# Side-chain swaps in a 94-residue minibinder

The target was the mycothiol-dependent maleylpyruvate isomerase metal-binding domain-containing protein from Actinomycetota.

Target sequence: MSANTRNYVKAIYGFDAVVQRVEPSRWETPSPCEGWSALDVLAHNIGMCRMIAGIARGISASGAEHPVVLHPQHEWADARDDVLEALDYPEALQVEVGTPWGRLEVDRFVGIVVVDPLLHTFDLAEASGQLVILDEDLASAGYKQLEKAGDMIRGERFGPAVPVASDASVTDKLIAIAGRTAT

Starting binder: DFEVLTALFALVMYDYAFSKVKKEGKISADEFLDEARRAAEDLKKLLGFADEFMENVNRLIEEYRRKYGILTMDTVFDFLFKVFELAREAHAKQ

In silico complex, binder last:
């Protein structure tokens, strides 16, 4: 398993742990992603898992829509298992594919998108009243990626960067640069 | 970091499109393409592309605006892939 795949799997299991603890009444609770409930955060992550699984299997770039989620934990577990199975084929990771994110080896693409489930772990945890500590190495790498992007990431999904203490943890720095407030 | 910044550009635009489907049940081409123009200008600045990059992106934007009032996620994917190809061409000239 490549370093990029190990990092993605780690981020997926971090998100999975939060999903398993969401009380049923909390799925409609607003998240730090403006306009998204906990269920919307989940639907996005299900869609991303399905798209990544398809890409890893050599399916041409095609958009995954946000699914209508009726059975959150079960539908998440299916999508999780799908992407983990697809990424368990190391030779497929070296294939260059056309994606909306460009023509990349699958392995490089997986490494770049680790920040997505990592950050959405915080979003789901906040919406469901859970405390979470993000993996510090993954948070550091995610922070450096978003720092390079500057204002390009700002818009509906990433509000302005939130002020953060100079001695804040790298996790709090990631959350803040992503426009979210830690509570 | 060409690969990282182009991938983040696409992720941001993909998330913008998803948000519009959730909030409005549709993706207005005019709104999406205006947001894509803004993000592409930032991408140009970050990667140091020549002005030709935005000339090509604006041509692509006007093509999609003439063809579509509403986008699907597949049309969003097609557009973002074409922007990536323009970015690759601009990057190769550096």
């Amino acid at each position: 398993m490549s370093a990029n795949t190990r990092n993605y799997v780690k981020a997926i299991y971090g998100f999975d742990a939060v999903v398993q603890r969401v009380e049923p009444s909390r799925w409609e609770t607003p998240s730090p992603c403006e306009g998204w409930s906990a269920l919307d955060v989940l639907a996005h992550n299900i869609g991303m898992c399905r798209m990544i699984a398809g890409i890893a299997r050599g399916i041409s770039a095609s958009g995954a829509e946000h699914p209508v989620v009726l059975h959150p934990q079960h539908e998440w577990a299916d999508a999780r298992d799908d992407v983990l199975e697809a990424l368990d084929y190391p030779e497929a990771l070296q294939v260059e594919v056309g994606t909306p994110w460009g023509r990349l080896e699958v392995d490089r693409f997986v490494g770049i998108v680790v920040v997505d489930p990592l950050l959405h772990t915080f979003d789901l945890a906040e919406a469901s009243g859970q405390l979470v500590i993000l993996d510090e190495d993954l948070a550091s790498a995610g922070y450096k990626q978003l720092e390079k992007a500057g204002d390009m990431i700002r818009g509906e999904r990433f509000g302005p960067a939130v002020p953060v203490a100079s001695d804040a943890s790298v996790t709090d720095k990631l959350i803040a640069i992503a426009g979210r407030t830690a509570t | 970091d060409f690969e990282v910044l182009t991938a983040l550009f696409a992720l941001v635009m993909y998330d913008y499109a998803f948000s519009k489907v959730k909030k409005e049940g549709k993706i207005s081409a005019d709104e999406f393409l205006d947001e894509a123009r803004r993000a592409a200008e930032d991408l140009k600045k970050l990667l140091g592309f020549a002005d030709e990059f935005m000339e090509n992106v604006n041509r692509l934007i006007e093509e999609y605006r003439r063809k579509y009032g509403i986008l699907t996620m597949d049309t969003v994917f097609d557009f973002l892939f074409k922007v990536f190809e323009l970015a690759r061409e601009a990057h190769a000239k550096q």

All structures and changes in binding described here were predicted, not measured.

## Leu5→Trp + Asp15→Tyr + Phe77→Val

The binder's Leu5 touched target Lys148 and Ala149, Asp15 lay against target Arg157, and Phe77 covered a patch including target Met51 and Pro100. This mutant's predicted binding was weaker than the starting design's, so its swaps were dropped. Tyr15 reached target Trp36 and His44, but binder Leu11 and Tyr14 lost target Trp101, a possible cause.

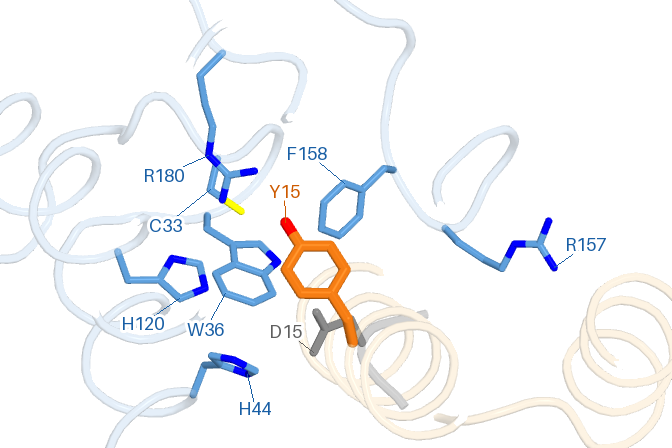
Asp15→Tyr near target Trp36 and His44, with the old side chain gray, the new one orange and target residues blue. Each close-up shows one of several predicted models, with close polar atoms joined by dashes; only those that persist from model to model count as bonds in the text.

## Ala7→Leu + Leu8→Ala + Lys22→Arg

Ala7 touched target Trp101 and Ile112, Leu8 met target Gln145 and Leu146, and Lys22 paired with target Asp40. Under these swaps, computed affinity went down. Arg22 kept the salt bridge, but Leu7 lost a backbone hydrogen bond to target Trp101 and Ala8 shifted to target Met152, perhaps loosening the first helix's fit.

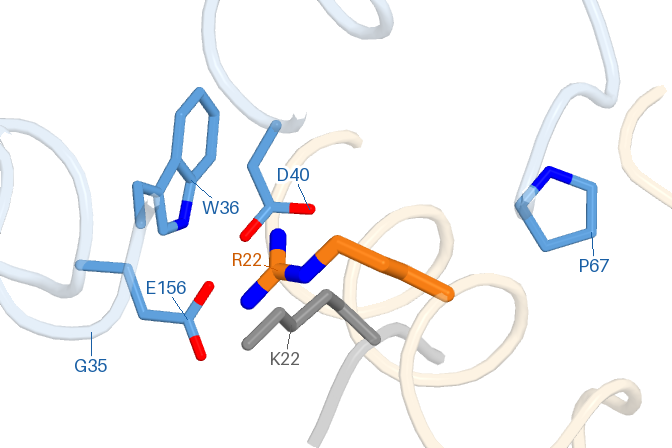
Lys22→Arg beside target Trp36 and Asp40.

## Phe9→Ile

Phe9 rested against target Met152. In the model, isoleucine here seemed unfavorable to binding. Ile9 kept that contact, but binder Tyr14 lost target Trp101 and other contacts shifted, suggesting that the ring helped position the helix.

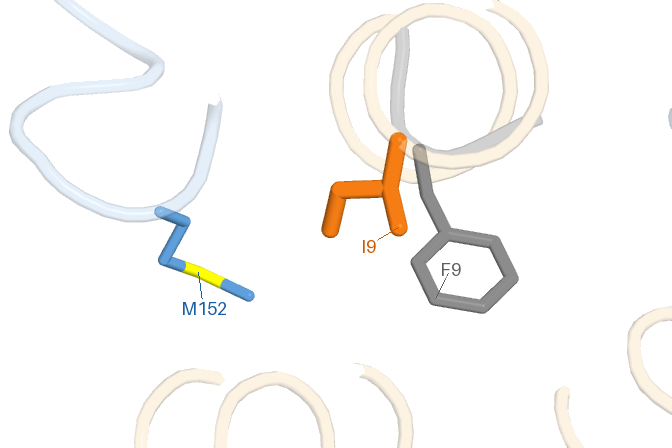
Phe9→Ile beside target Met152.

## Ala7→Gln + Val12→Lys + Leu43→Pro + Arg88→Lys

Ala7, Val12 and Leu43 met hydrophobic target residues, including Trp101, Ile153 and Met152 respectively, while Arg88 grazed target Arg103. Relative to the starting design, these swaps greatly weakened the predicted association. No reliable complex emerged. Burying polar groups or putting proline in a helix could each have been responsible.

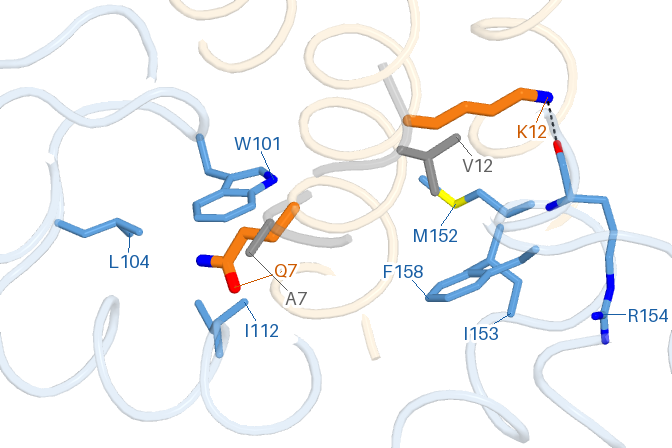
Ala7→Gln + Val12→Lys with target Trp101, Ile112, Ile153 and Phe158.

## Phe77→Glu

Phe77 contacted target Met51, Ser62, Gly63 and Pro100. The prediction, in short, was likely no change, and the swap was not kept. Glu77 still touched target Ser62 and Pro100 and hydrogen-bonded to the Gly63 backbone, which may have compensated for the missing ring.

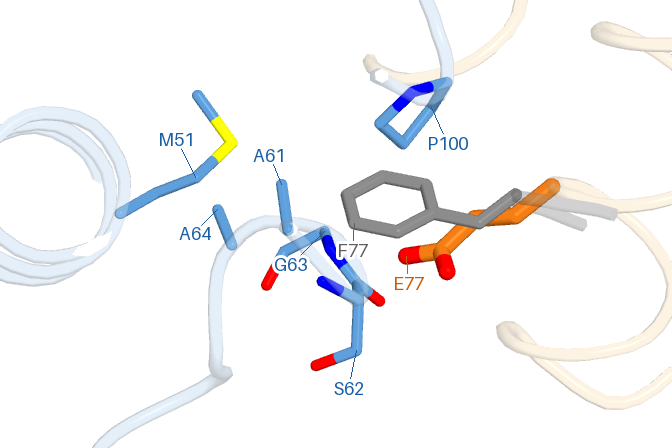
Phe77→Glu near target Ser62, Gly63 and Pro100.

## Phe9→Tyr + Ser19→Lys + Asp42→Arg + Leu46→Tyr

Phe9, Asp42 and Leu46 surrounded target Met152, and Ser19 hydrogen-bonded to target Glu156. This mutant's modelled binding was weaker than the starting design's. Lys19, Arg42 and Tyr46 all gained hydrogen bonds to the target backbone. However, Tyr9 only grazed target Met152 and binder Lys23 lost its salt bridge, losses that may have outweighed the gains.

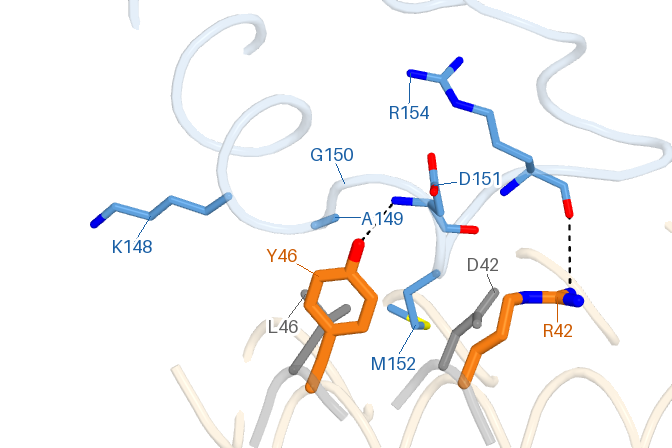
Leu46→Tyr + Asp42→Arg around target Asp151, Met152 and Arg154.

## Glu3→Val + Val4→Ser + Leu8→Ser + Leu11→Tyr

Glu3 paired with target Arg108, Val4 and Leu8 touched target Gln145, and Leu11 met target Trp101. With these swaps, predicted affinity fell sharply. The binder could not be placed with confidence, plausibly because a salt bridge and two nonpolar side chains disappeared together.

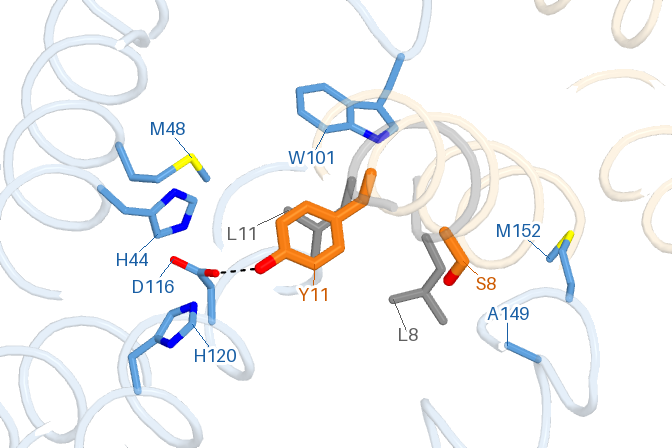
Leu11→Tyr + Leu8→Ser with target Trp101, Asp116 and Met152.

## Leu11→Glu + Phe18→His + Leu46→Lys + Phe84→Ile

The four old residues touched, in order, target Trp101, His66, Met152 and Arg103, among others. Replacing them appeared highly unfavorable to computed binding. The bound arrangement was uncertain, but putting charges at two hydrophobic contacts was a likely cost.

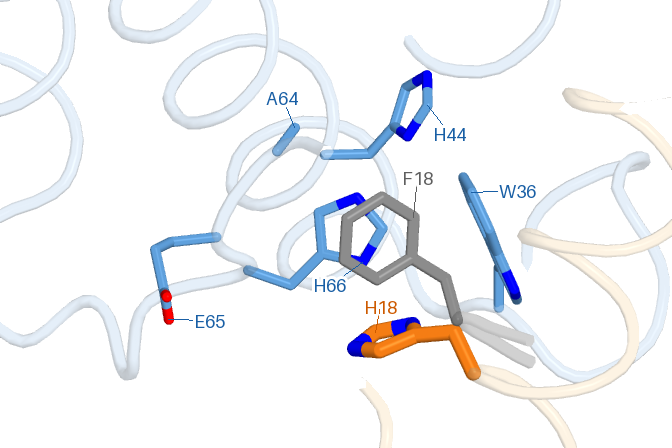
Phe18→His near target Ala64, Glu65 and His66.

## Tyr14→Ile + Phe18→Met + Met73→Arg

Tyr14 touched target Met48 and Trp101, Phe18 lay along target Ala64 to His66, and Met73 brushed target Gly63. Relative to the starting design, the predicted association was essentially unaltered, and nothing was kept. Ile14 met target Pro100 and Trp101, Met18 reached target His44, and Arg73 hydrogen-bonded to the backbone of target Ala64, apparently balancing the losses.

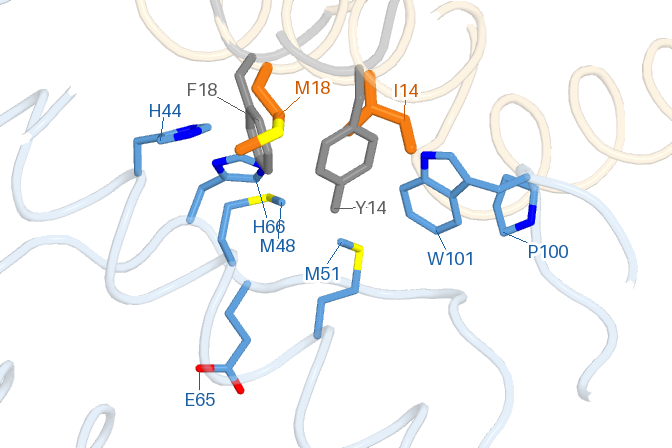
Tyr14→Ile + Phe18→Met with target His44, Pro100 and Trp101.

## Lys23→Arg

Lys23 formed a salt bridge with target Glu156. In brief, no change in binding was expected, so lysine stayed. Arg23 made the same bridge, suggesting that either positive side chain served.

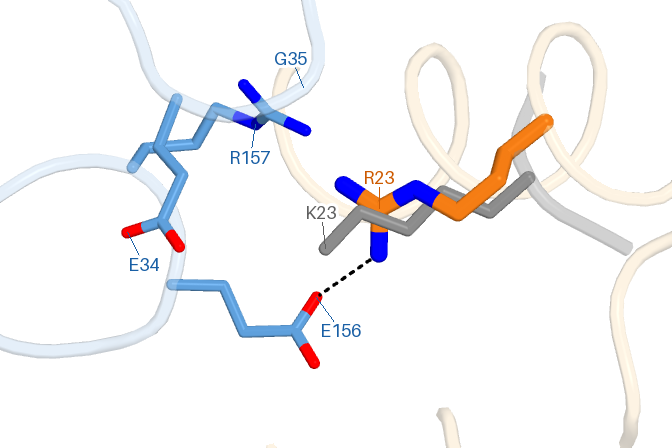
Lys23→Arg near target Glu34 and Glu156.

## Glu3→Lys + Leu11→Arg + Asp42→Asn + Phe77→Tyr

The old residues' partners included target Arg108, Trp101, Met152 and Pro100, respectively. This mutant's computed binding was far weaker than the starting design's. No dependable structure resulted. Lys3 may have repelled target Arg108, and Arg11 may have buried a charge.

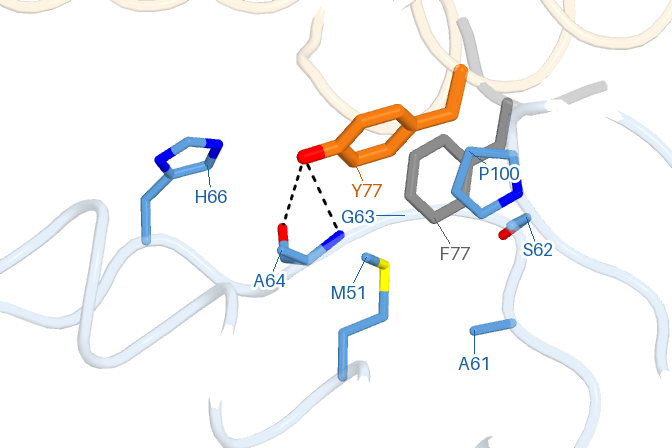
Phe77→Tyr near target Met51, Ser62 and Pro100.

## Leu5→Ile + Ala10→Arg + Arg38→Val + Arg88→Gly

Leu5 touched target Lys148 and Ala149, Ala10 sat against target Trp101, and the two arginines made little or no contact. Under these swaps, modelled affinity dropped steeply. With no trustworthy complex to inspect, crowding of target Trp101 by the long Arg10 was only a guess.

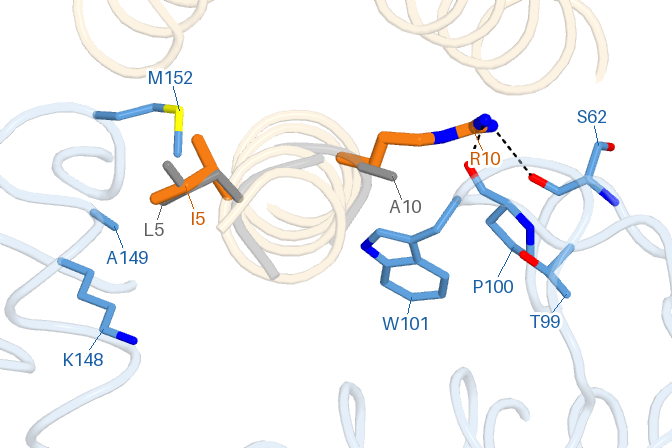
Ala10→Arg + Leu5→Ile with target Trp101, Lys148 and Ala149.

## Ala7→Val

Ala7 touched target Trp101 and Ile112, and its backbone hydrogen-bonded to that tryptophan. Valine here appeared strongly favorable to predicted binding, and this mutant became the best design so far. Val7 nestled against target Phe109 and Ile112, while binder Val4 also reached that isoleucine. The two extra methyl groups probably filled a hydrophobic hollow that alanine had left partly empty.

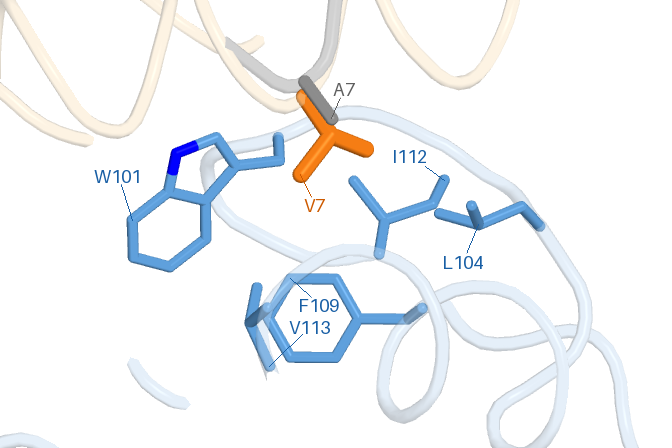
Ala7→Val among target Trp101, Leu104, Phe109 and Ile112.

## Lys22→Arg + Phe77→Leu + Arg88→Glu

Lys22 paired with target Asp40, Phe77 touched target Ser62 and Pro100, and Arg88 grazed target Arg103. Relative to the best design so far, these swaps strengthened the predicted association, and all were carried forward. Arg22 added a hydrogen bond to the backbone of target Pro67, Leu77 met target Pro100 and Trp101, and Glu88 formed a salt bridge with target Arg103. Turning repulsion into attraction plausibly helped, though no swap was tested alone.

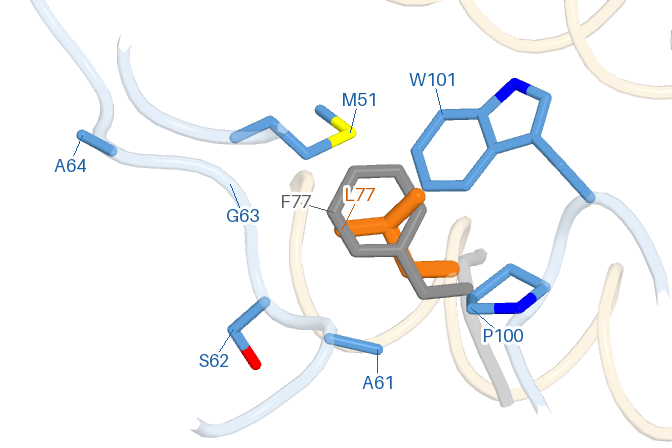
Phe77→Leu near target Pro100 and Trp101.

## Leu5→Lys + Tyr14→Gln + Leu43→Phe

Leu5 touched target Lys148 and Ala149, Leu43 met target Met152, and Tyr14 lay among target His44, Met48, Met51 and Trp101. The short version of the prediction was likely much worse binding. Of the tyrosine's partners, Gln14 retained only Trp101, while Lys5 moved off target Lys148. Lost aromatic packing and charge repulsion may both have contributed.

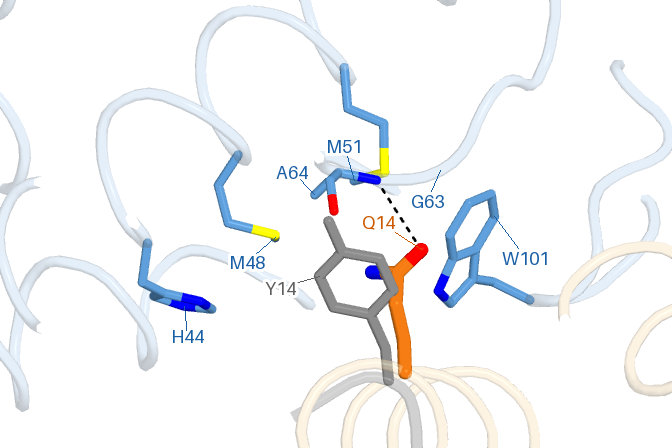
Tyr14→Gln among target His44, Met48, Met51 and Trp101.

## Asp1→Leu + Asp15→Glu + Arg38→Lys + Phe84→Gln

Asp1 paired with target Lys148 and Asp15 with target Arg157. Arg38 had no steady partner, and Phe84 touched target Gly102 and Arg103. This mutant's predicted binding was stronger than that of the best design so far, and all four swaps were kept.

Glu15 hydrogen-bonded to target His44 and His120, although it remained near the target's negative Asp116. Gln84 bonded to the backbone of target Pro100, and Leu1 still touched target Lys148. The new hydrogen bonds may have outweighed the lost salt bridges, but the credit belonged to the set.

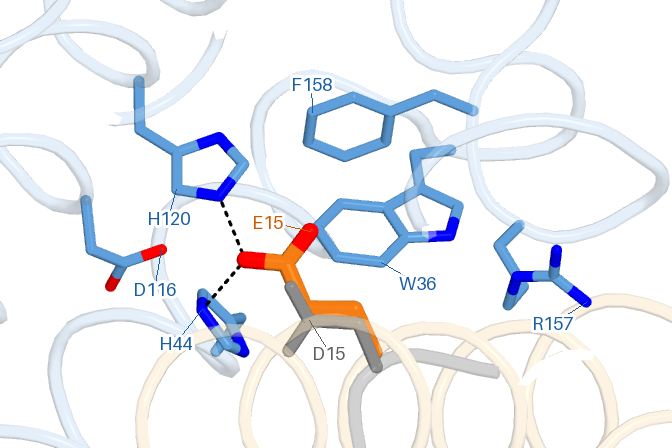
Asp15→Glu near target His44, Asp116 and His120.

## Val7→Leu + Ala10→Glu + Glu15→Phe + Gln84→Tyr

Val7, Ala10 and Gln84 all touched target Trp101, while Glu15 engaged target His44 and His120. Under these swaps, expected affinity went far down, and none was kept. No convincing complex was found. Larger residues may have crowded the tryptophan, and phenylalanine could not supply glutamate's hydrogen bonds.

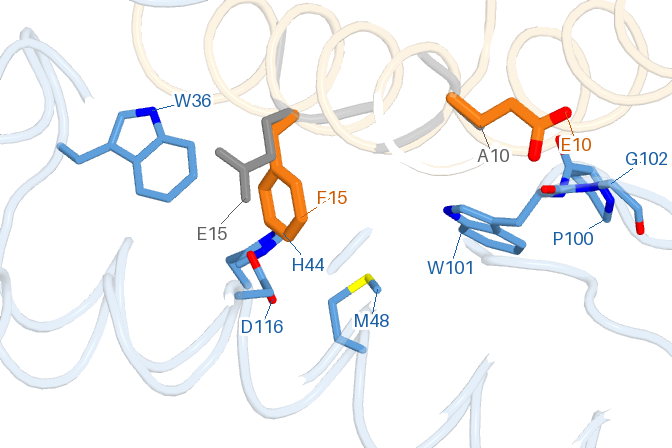
Glu15→Phe + Ala10→Glu laid onto the earlier design's pose, with target Trp36, His44 and Trp101.

## The final design

The overall best, predicted to bind far better than the start, carried Asp1→Leu + Ala7→Val + Asp15→Glu + Lys22→Arg + Arg38→Lys + Phe77→Leu + Phe84→Gln + Arg88→Glu.

Final sequence: LFEVLTVLFALVMYEYAFSKVRKEGKISADEFLDEARKAAEDLKKLLGFADEFMENVNRLIEEYRRKYGILTMDTVLDFLFKVQELAEEAHAKQ

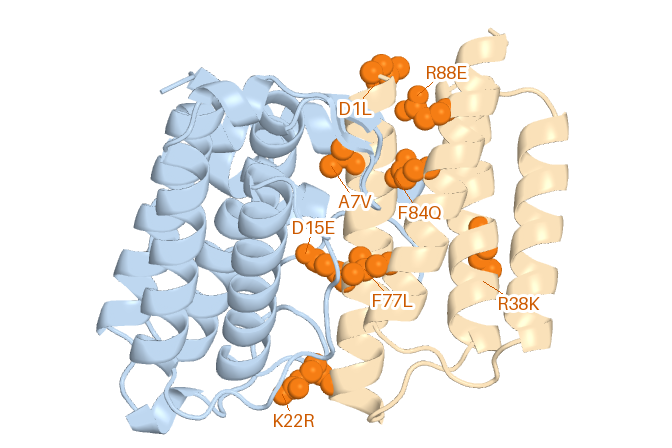
The final complex, with the target pale blue, the binder pale orange and side chains that differ from the start as orange spheres.

## What this target wants

The predictions favored an interface carried mainly by the binder's first helix. The clearest preferences were valine at position 7, facing target Phe109 and Ile112, and phenylalanine at 9, against target Met152. Combined swaps suggested keeping a small residue at 10, leucines at 5, 8 and 11, and a sizeable hydrophobic side chain at 12 and 14.

Around this core, the best models used matched polar partners: Glu3 for target Arg108, Glu15 for target His44 and His120, and a positive residue at 22 for target Asp40. On the fourth helix, position 77 tolerated leucine or glutamate, while Gln84 and Glu88 were favored only as parts of sets.

The predictions disfavored combinations that charged the hydrophobic core, put an aromatic ring at 15 or placed proline in the second helix. Extra hydrogen bonds at the rim did not by themselves ensure better predicted binding.